Changing a nanobody's side chains against a Bacillus GerAC-like protein

The starting design is a 121-residue nanobody that sits against the strands of its target, the spore germination GerAC-like C-terminal domain-containing protein from Bacillus taeanensis.

Target sequence: MVKMLKFAGVAAFKDDKLAGFLNEKETQGLNWVIGDVKRRVLTMNSMLKDDKLISIEVIRANTQIEPRLEGDNLSFIIHVEEEGALVDQQSVNHLKAKSKKIVDYLRKVEEKNEELIEEEIKLAMAKVQGDIQADILGFGQALQKKSPEKWNEVKEKWEELFPNIDYEVKVTAKIIKTNLKKGTYQSKD

Starting nanobody sequence: QVQLVESGGGLVQAGGSLRLSCAASGYTSSIYAMGWFRQAPGKEREGVAAMTIKSGRTLYADSVKGRFTISRDKGKNTVYLQMDSLKPEDTATYYCAAARTKRIVAAFEHWGQGTQVTVSS

The two are predicted to dock like this:
């Protein structure tokens, strides 16, 4: 039987009403923001061999939504910390663990992974703020937790404000396993 | 635990109509919403229409509003997609899907095998 690694479809609700569909990339980005990333594999081009793909298996992901109050300005920072396993056997099979060349390669993979995660989050934010126009991400809940006073000021208008709320994405991605043929090793970090 | 079986696909000329059916079986008492998704070759799967089973609220993709109608049998776990004024762009494999969890974001976790709809010029 062929394994079916199918994308799951997602519909968003606003006040118990169906508000819109999310495509695969928008869903993946939403899962990053709400902290619900499990058994995810991210794929990118190898930076060592043309036309080859490498994959990162997500081991852990944590997300924090941080309200920022600077004077009258309200914005949010979406912090994502991801730890993954690199499954690229073709690109690194002949490199020794902790050599400078493999360390440099892994750092570049981590940076690219951060970019891909950020890109997915931005796609989800554009869909949620632009088309759905409903806080299905928990921004309001995070604000209420950090500043009940500010929440009380804006809660009656929150769904009107949310589509235009500024945000920033900060992603840290680390490769903690590489699945090399001579066994798995752990990063110091 | 939930099985979804689509039927009603086929070949139709542009401007024609088809009606898709999806029968749900197994542990169906917790199904909150059912819907239709489609995927053309080389494209991402996209939502077409969905409805909440208890309250009957509906959602349509912009590309099908006014041409497609989702409905259900009262008393059965069967949903339908009436597709009118079909266009070649509607050519795709159509999948029935079900969501169990009433959440702000409803993931459609149960899927049928798909039925092919082909619209010729």
């Amino acid at each position: 039987m062929v394994k079916m690694l199918k994308f799951a479809g997602v519909a968003a609700f606003k006040d118990d009403k169906l508000a819109g569909f999310l495509n695969e990339k928008e869903t993946q980005g939403l899962n990053w923001v709400i902290g619900d990333v499990k058994r995810r594999v991210l794929t990118m081009n190898s930076m060592l061999k043309d036309d080859k793909l490498i994959s990162i298996e997500v081991i852990r992901a944590n997300t924090q939504i941080e309200p920022r109050l600077e004077g009258d300005n309200l914005s949010f920072i979406i912090h994502v910390e991801e730890e993954g396993a690199l499954v690229d056997q073709q690109s690194v099979n002949h490199l020794k663990a902790k050599s400078k060349k493999i360390v440099d390669y892994l750092r570049k993979v981590e940076e690219k992974n951060e970019e891909l995660i950020e890109e997915e989050i931005k796609l989800a934010m554009a869909k949620v703020q632009g088309d759905i126009q409903a806080d299905i991400l928990g921004f309001g809940q995070a604000l209420q937790k950090k500043s009940p006073e500010k929440w009380n000021e804006v809660k009656e208008k929150w769904e009107e404000l949310f589509p235009n709320i500024d945000y920033e994405v900060k992603v840290t991605a680390k490769i903690i396993k590489t699945n090399l043929k001579k066994g798995t090793y752990q990063s110091k970090d | 635990q939930v099985q979804l079986v689509e039927s009603g696909g086929g070949l139709v000329q542009a401007g024609g109509s088809l009606r898709l059916s999806c029968a749900a079986s197994g542990y169906t008492s917790s199904i909150y919403a059912m819907g239709w998704f489609r995927q053309a070759p080389g494209k991402e799967r996209e939502g077409v229409a969905a409805m909440t089973i208890k309250s009957g609220r509906t959602l349509y993709a912009d590309s099908v509003k006014g041409r497609f109608t989702i409905s259900r049998d009262k008393g059965k776990n069967t949903v339908y997609l009436q597709m009118d004024s079909l266009k070649p762009e509607d050519t795709a494999t159509y999948y029935c899907a079900a969501a169990r969890t009433k959440r702000i974001v409803a993931a459609f976790e149960h899927w049928g095998q798909g039925t092919q709809v082909t619209v010729s010029s």

Residues are numbered sequentially along each chain, not by an antibody scheme. The binder's third complementarity-determining loop, CDR3, lies along a target strand, where its Ile104, Ala106 and Phe108 form backbone hydrogen bonds with target Phe13, Ala11 and Gly9, respectively. From CDR2, Ala50, Thr52 and Leu59 cover a hydrophobic patch around target Phe13, Leu18 and Phe21. Framework residues Phe37, Arg45 and Trp111 meet the target from Phe7 to Gly9.

Every structure and outcome here is a computational prediction, untested in the laboratory. Each mutant is made from and compared with the best design so far, called the template.

The first mutant combines p.Ala106Leu and p.Ala107Phe in CDR3, and computed binding goes up. Leu106 keeps the backbone bond to target Ala11 and the contact with Phe13. Phe107 rests against target Val10, which alanine only grazed. Larger hydrophobic side chains probably bury more of the strand, although neither change can be credited alone. Both enter the template.

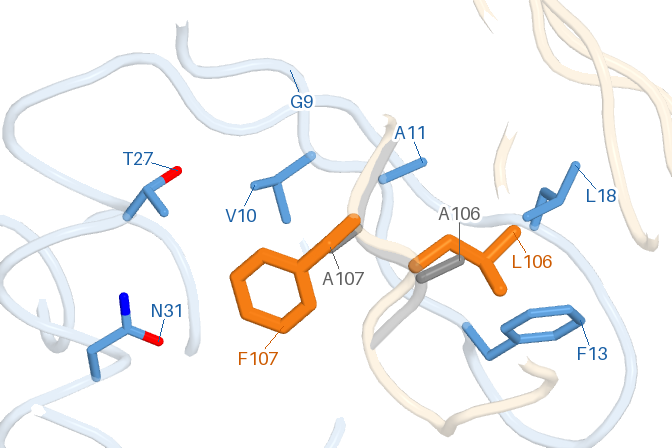
The changes p.Ala106Leu and p.Ala107Phe near target Val10, Ala11 and Phe13, with old side chains gray, new ones orange and target residues blue. The close-ups each come from a single predicted structure, whose polar contacts are dashed; the text goes by what most predictions agree on, which may be fewer bonds.

With p.Arg57Asn in CDR2, computed binding rises. Arginine formed a salt bridge with target Asp16 and a hydrogen bond to its backbone. The shorter asparagine instead lies against target Lys17 and bonds to the backbone of Leu18, while binder Lys102 takes up a salt bridge with Asp16. A compact amide seems to suit this exposed backbone, and Asn57 is carried forward.

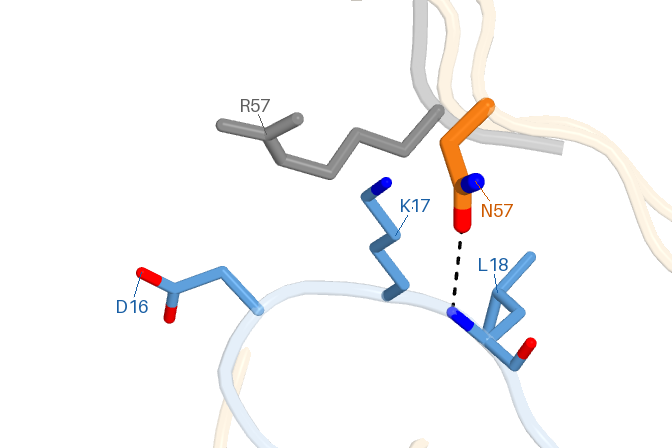
The change p.Arg57Asn beside target Asp16, Lys17 and Leu18.

Making p.Tyr32Ser, p.Leu59Val and p.Val105Phe together sends computed binding far down. In CDR1, serine loses tyrosine's contact with target Phe13. Val59 still reaches target Leu18 and Phe21 but no longer Ala19 or Gly20, while Phe105 adds target Ile136. Thinner cover of the hydrophobic patch could be responsible, but so could the bulk at 105. The template stays as it is.

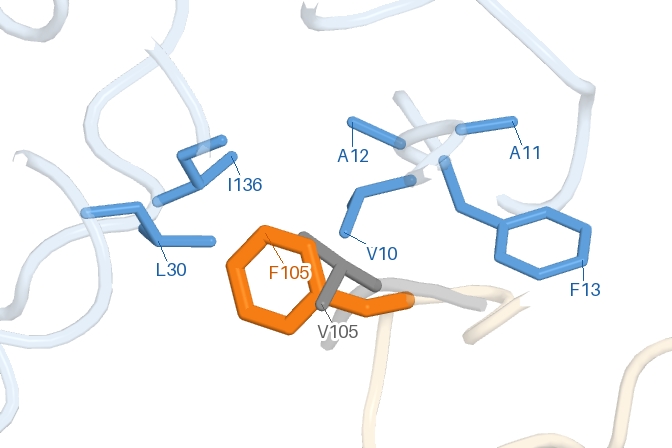
The change p.Val105Phe among target Val10, Ala12, Leu30 and Ile136.

Next is p.Asn57Leu, and computed binding goes down. Leucine is about the size of asparagine, but its side chain cannot hydrogen bond to the backbone of target Leu18, and it only skims the surface. The salt bridge from binder Lys102 to target Asp16 also disappears. A sizeable nonpolar group appears poorly matched to this polar spot, so Asn57 stays.

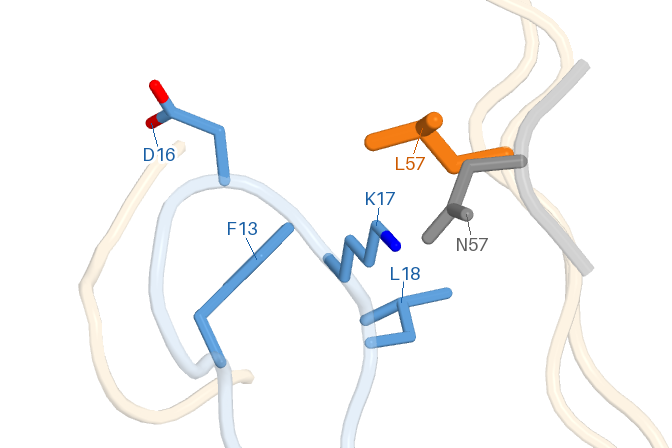
The change p.Asn57Leu near target Phe13, Asp16, Lys17 and Leu18.

The CDR2 change p.Ala50Val leaves computed binding about level. Valine touches target Phe21 as alanine does, while binder Thr52 loses target Leu18 and binder Lys102 loses its salt bridge. There seems to be room for a slightly larger side chain, with no clear reward, and the change is not kept.

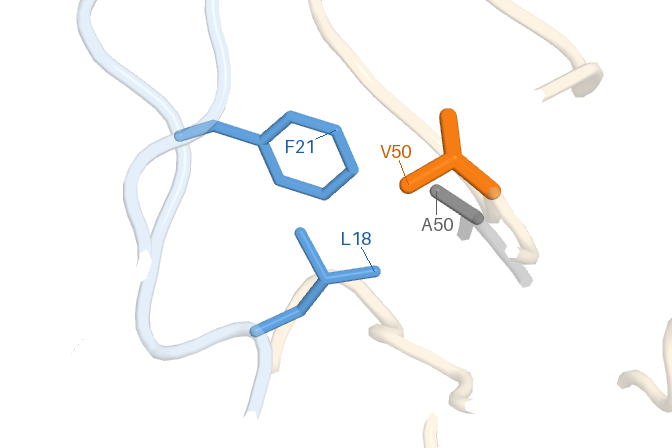
The change p.Ala50Val beside target Leu18 and Phe21.

One position along, p.Met51Phe makes little difference to computed binding. Methionine and phenylalanine both merely brush target Leu18, so this side chain probably contributes little to the interface. The template retains Met51.

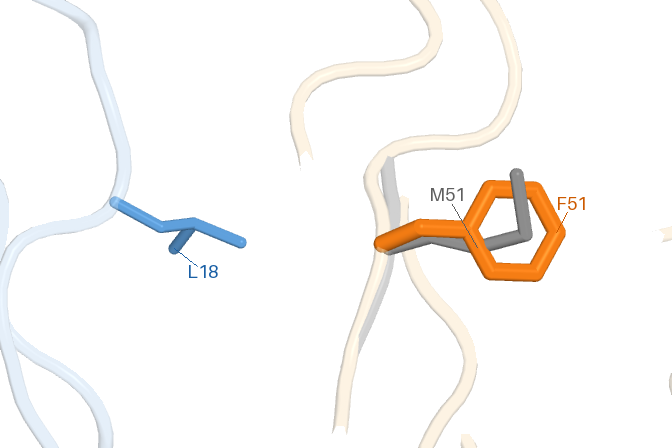
The change p.Met51Phe with target Leu18.

In CDR3, p.Ile104Pro raises computed binding. Proline keeps isoleucine's contact with target Ile136 and restores the backbone bond to Phe13, present in the starting design but missing from the template. Since proline has no backbone NH, it must accept that bond through its carbonyl. Neighbouring binder Arg103 also settles against Phe13. The proline ring restricts the backbone and may hold the loop in a shape suited to strand pairing. Pro104 joins the template.

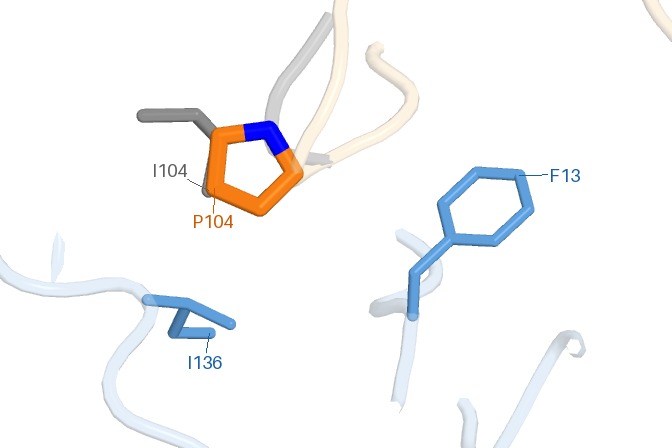
The change p.Ile104Pro near target Phe13 and Ile136.

With p.Leu106Asn, computed binding drops sharply. The backbone bond to target Ala11 and the contact with Phe13 survive, but the contact with Leu18 is lost, as is the bond from binder Asn57 to that residue's backbone. New hydrogen bonds to target Asp16 elsewhere do not compensate. The likely cost is placing a polar amide between hydrophobic side chains, where it sheds water with little in return. Leu106 stays.

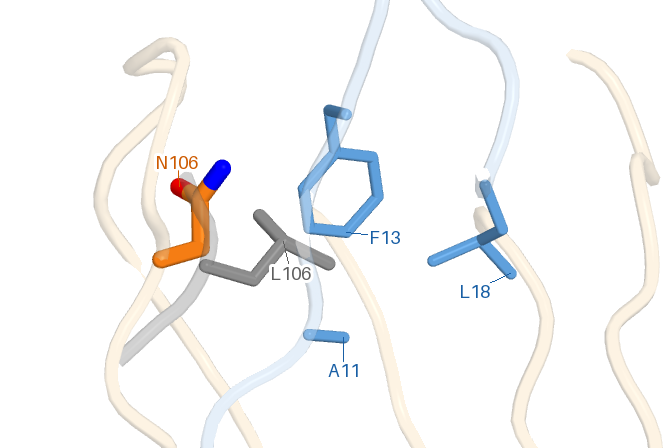
The change p.Leu106Asn among target Ala11, Phe13 and Leu18.

A mutant carrying p.Leu59Ile, p.Phe107Thr and p.Phe108Leu shows a large fall in computed binding. In the template, Leu59 covers target Leu18, Gly20 and Phe21, Phe107 meets target Val10 and Leu30, and Phe108 lies over target Gly9. The mutant cannot be placed reliably, so its contacts are unknown. Losing the aromatic rings is a plausible cause, though the change at 59 may matter too. None is adopted.

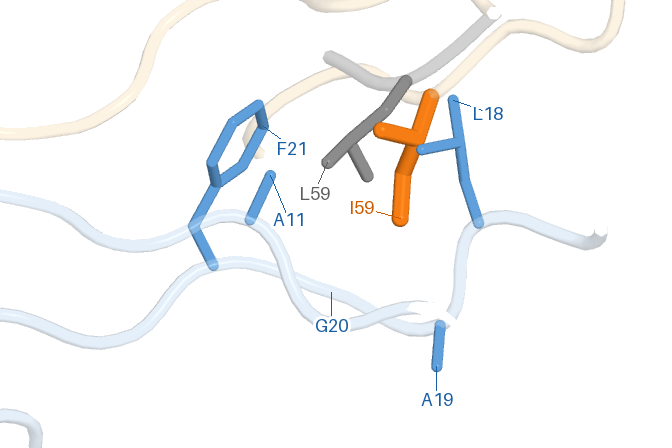
The change p.Leu59Ile with target Leu18, Gly20 and Phe21.

The single change p.Ala50Tyr takes computed binding far down. Alanine fits against target Phe21, whereas the tyrosine mutant has no dependable binding geometry. Since valine is tolerated, the ring is probably too large for the space, and the mutant is set aside.

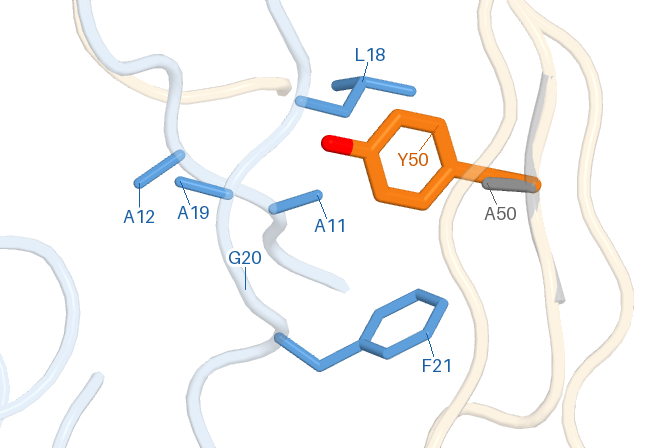
The change p.Ala50Tyr, laid onto the earlier design's pose, near target Ala11, Leu18 and Phe21.

After p.Val105Gln in CDR3, computed binding is essentially unchanged. Valine touches target Leu30 and Ile136, while glutamine touches Leu30 and Ile34 on the target's helix. This position appears more tolerant of a polar group than 106, consistent with neighbouring side chains in a strand pointing to opposite sides. Val105 remains.

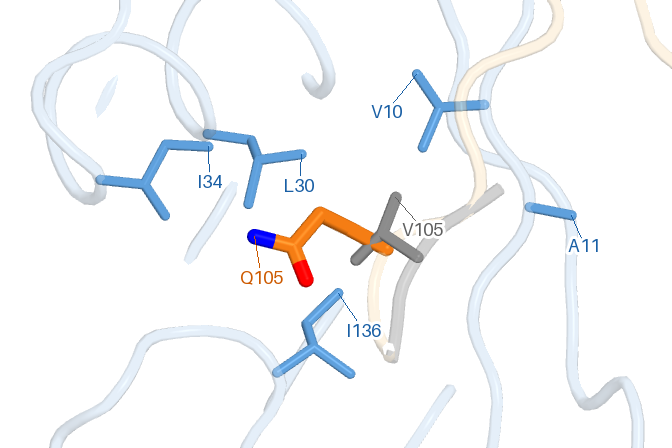
The change p.Val105Gln near target Leu30, Ile34 and Ile136.

For p.Ala50Phe, computed binding goes down steeply. The complex is too uncertain to show what replaces alanine's contact with target Phe21. Phenylalanine lacks tyrosine's hydroxyl yet also fares badly, which points to the bulk of the ring as the trouble. The template is unaltered.

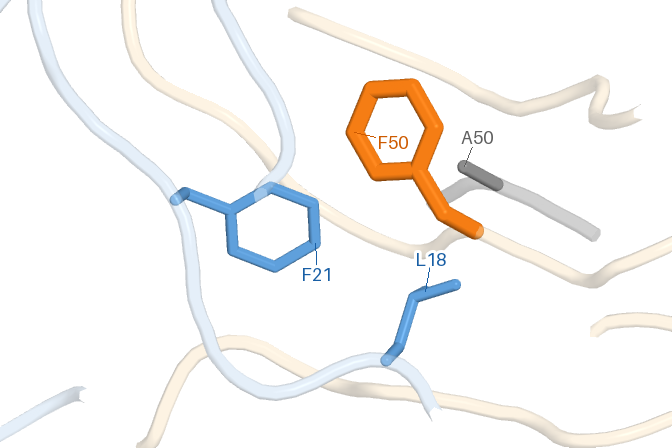
The change p.Ala50Phe beside target Leu18 and Phe21.

Pairing p.Thr52Trp with p.Leu59Ile lowers computed binding greatly. In the template, these CDR2 positions together cover target Phe13, Leu18, Gly20 and Phe21, but the mutant yields no trustworthy contacts to compare. Tryptophan may crowd the patch, or isoleucine, which branches closer to the backbone, may fit less well than leucine. The effects cannot be separated, and both changes are dropped.

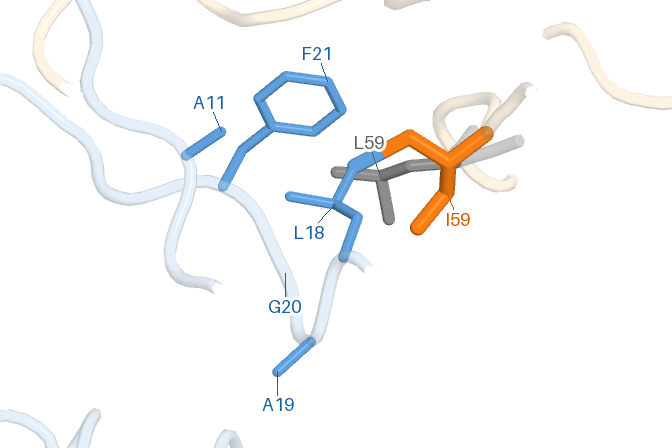
The change p.Leu59Ile near target Leu18, Ala19, Gly20 and Phe21.

With p.Leu106Gly, computed binding falls a long way. Glycine preserves the backbone bond to target Ala11 but has no side chain to reach Phe13 or Leu18, and it may also loosen the loop. Together with the asparagine mutant, this suggests that backbone pairing here needs hydrophobic support. Leu106 is retained.

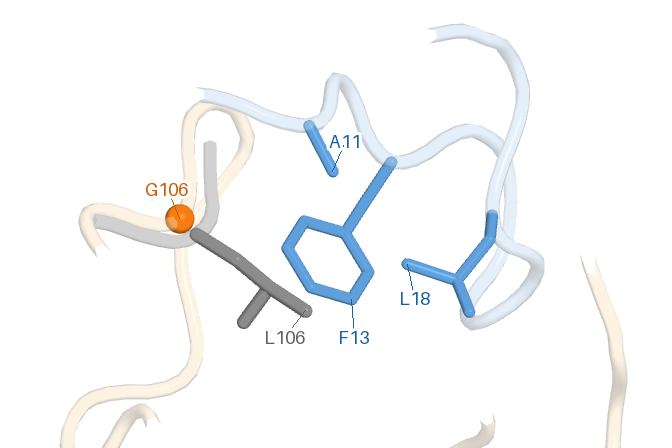
The change p.Leu106Gly among target Ala11, Phe13 and Leu18.

The change p.Pro104Thr brings computed binding down. Threonine loses the backbone bond to target Phe13 and scarcely reaches Ile136, and binder Arg103 comes away from Phe13. New contacts from binder Lys102 and Val105 do not make up the difference. This fits the idea that proline organizes the loop, and Pro104 stays.

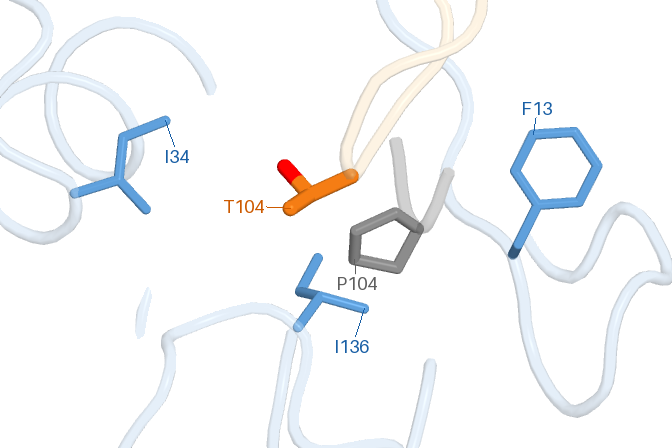
The change p.Pro104Thr near target Phe13, Ile34 and Ile136.

When p.Tyr32His, p.Ala50Val and p.Asn57Arg are combined, computed binding goes up. His32 has no lasting contact where tyrosine touched target Phe13, and Val50 stays against target Phe21. Arg57 exchanges asparagine's contacts with target Lys17 and Leu18 for a salt bridge to Asp16 and a hydrogen bond to its backbone. The contacts do not readily explain the gain: in earlier templates, valine alone is neutral and asparagine outperforms arginine. A change's effect may therefore depend on its surroundings. All three enter the template.

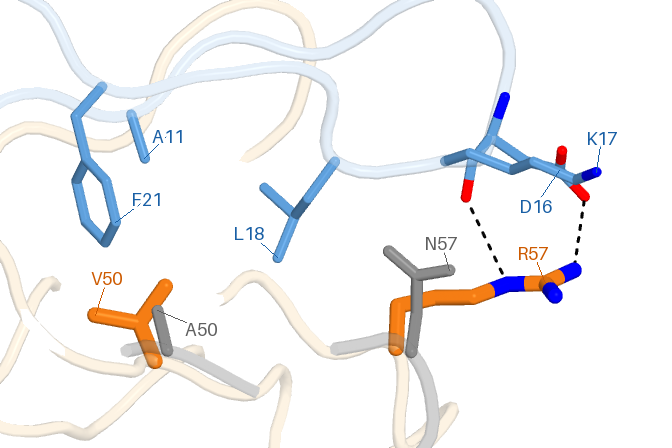
The changes p.Asn57Arg and p.Ala50Val with target Asp16, Lys17, Leu18 and Phe21.

Following p.Arg57Ala, computed binding holds roughly steady. Alanine gives up arginine's salt bridge and hydrogen bond to target Asp16, but binder Arg103 forms its own salt bridge with that residue, which may offset the loss. The template keeps Arg57.

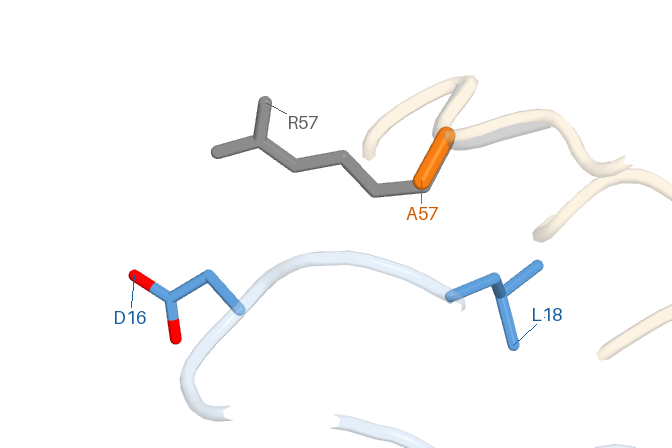
The change p.Arg57Ala beside target Asp16 and Leu18.

With p.Pro104Leu, computed binding goes down. Leucine keeps the backbone bond to target Phe13 and the contact with Ile136, and even adds packing against Phe13. However, binder Arg103 loses its contact with Phe13 and its bond to the backbone of target Asp15, and framework Glu44 loses its bond to the backbone of target Glu24. Loop shape seems to count for more here than extra hydrophobic surface, and proline is kept.

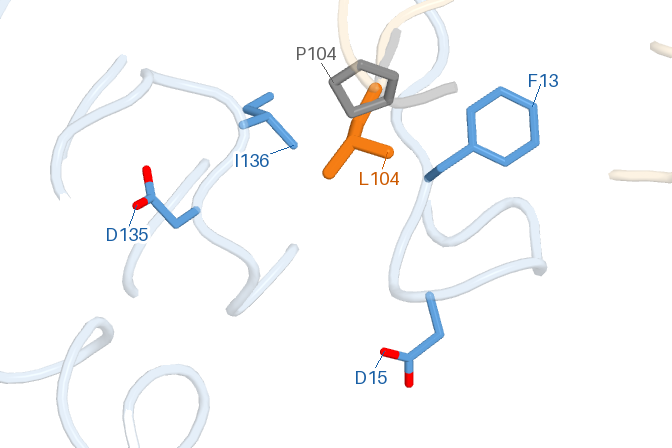
The change p.Pro104Leu near target Phe13, Asp15 and Ile136.

The best design overall carries p.Tyr32His, p.Ala50Val, p.Ile104Pro, p.Ala106Leu and p.Ala107Phe, with position 57 back at its original arginine. Its computed binding is far above that of the starting design, and its interface is predicted with confidence.

Final nanobody sequence: QVQLVESGGGLVQAGGSLRLSCAASGYTSSIHAMGWFRQAPGKEREGVAVMTIKSGRTLYADSVKGRFTISRDKGKNTVYLQMDSLKPEDTATYYCAAARTKRPVLFFEHWGQGTQVTVSS

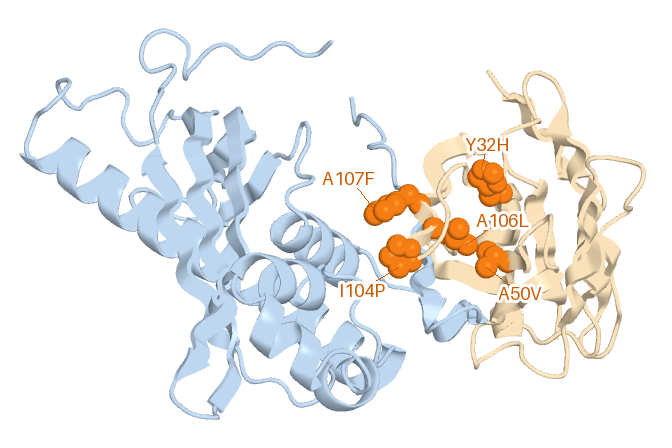
The whole final complex, with the target pale blue, the binder pale orange and the side chains that differ from the start as orange spheres.

For this target, the predictions favor a CDR3 whose backbone pairs with target Gly9, Ala11 and Phe13. Proline does better at binder position 104 than isoleucine, threonine or leucine. Position 106 calls for a hydrophobic side chain such as leucine, reaching target Phe13 and Leu18. Phe107, Phe108, Thr52 and Leu59 supply the surrounding packing and appear worth keeping, although they are tested only in combinations. Framework Phe37, Arg45 and Trp111 also line the interface but are never varied.

Binder position 50 is best kept small, as alanine or valine against target Phe21. There is more freedom at 105, which accepts valine or glutamine, and at 57, where asparagine, arginine or alanine can serve depending on the other residues. The predictions argue against aromatic rings at 50, leucine at 57, glycine or asparagine at 106, and combined changes that disturb Leu59 along with other residues covering the target's hydrophobic surface.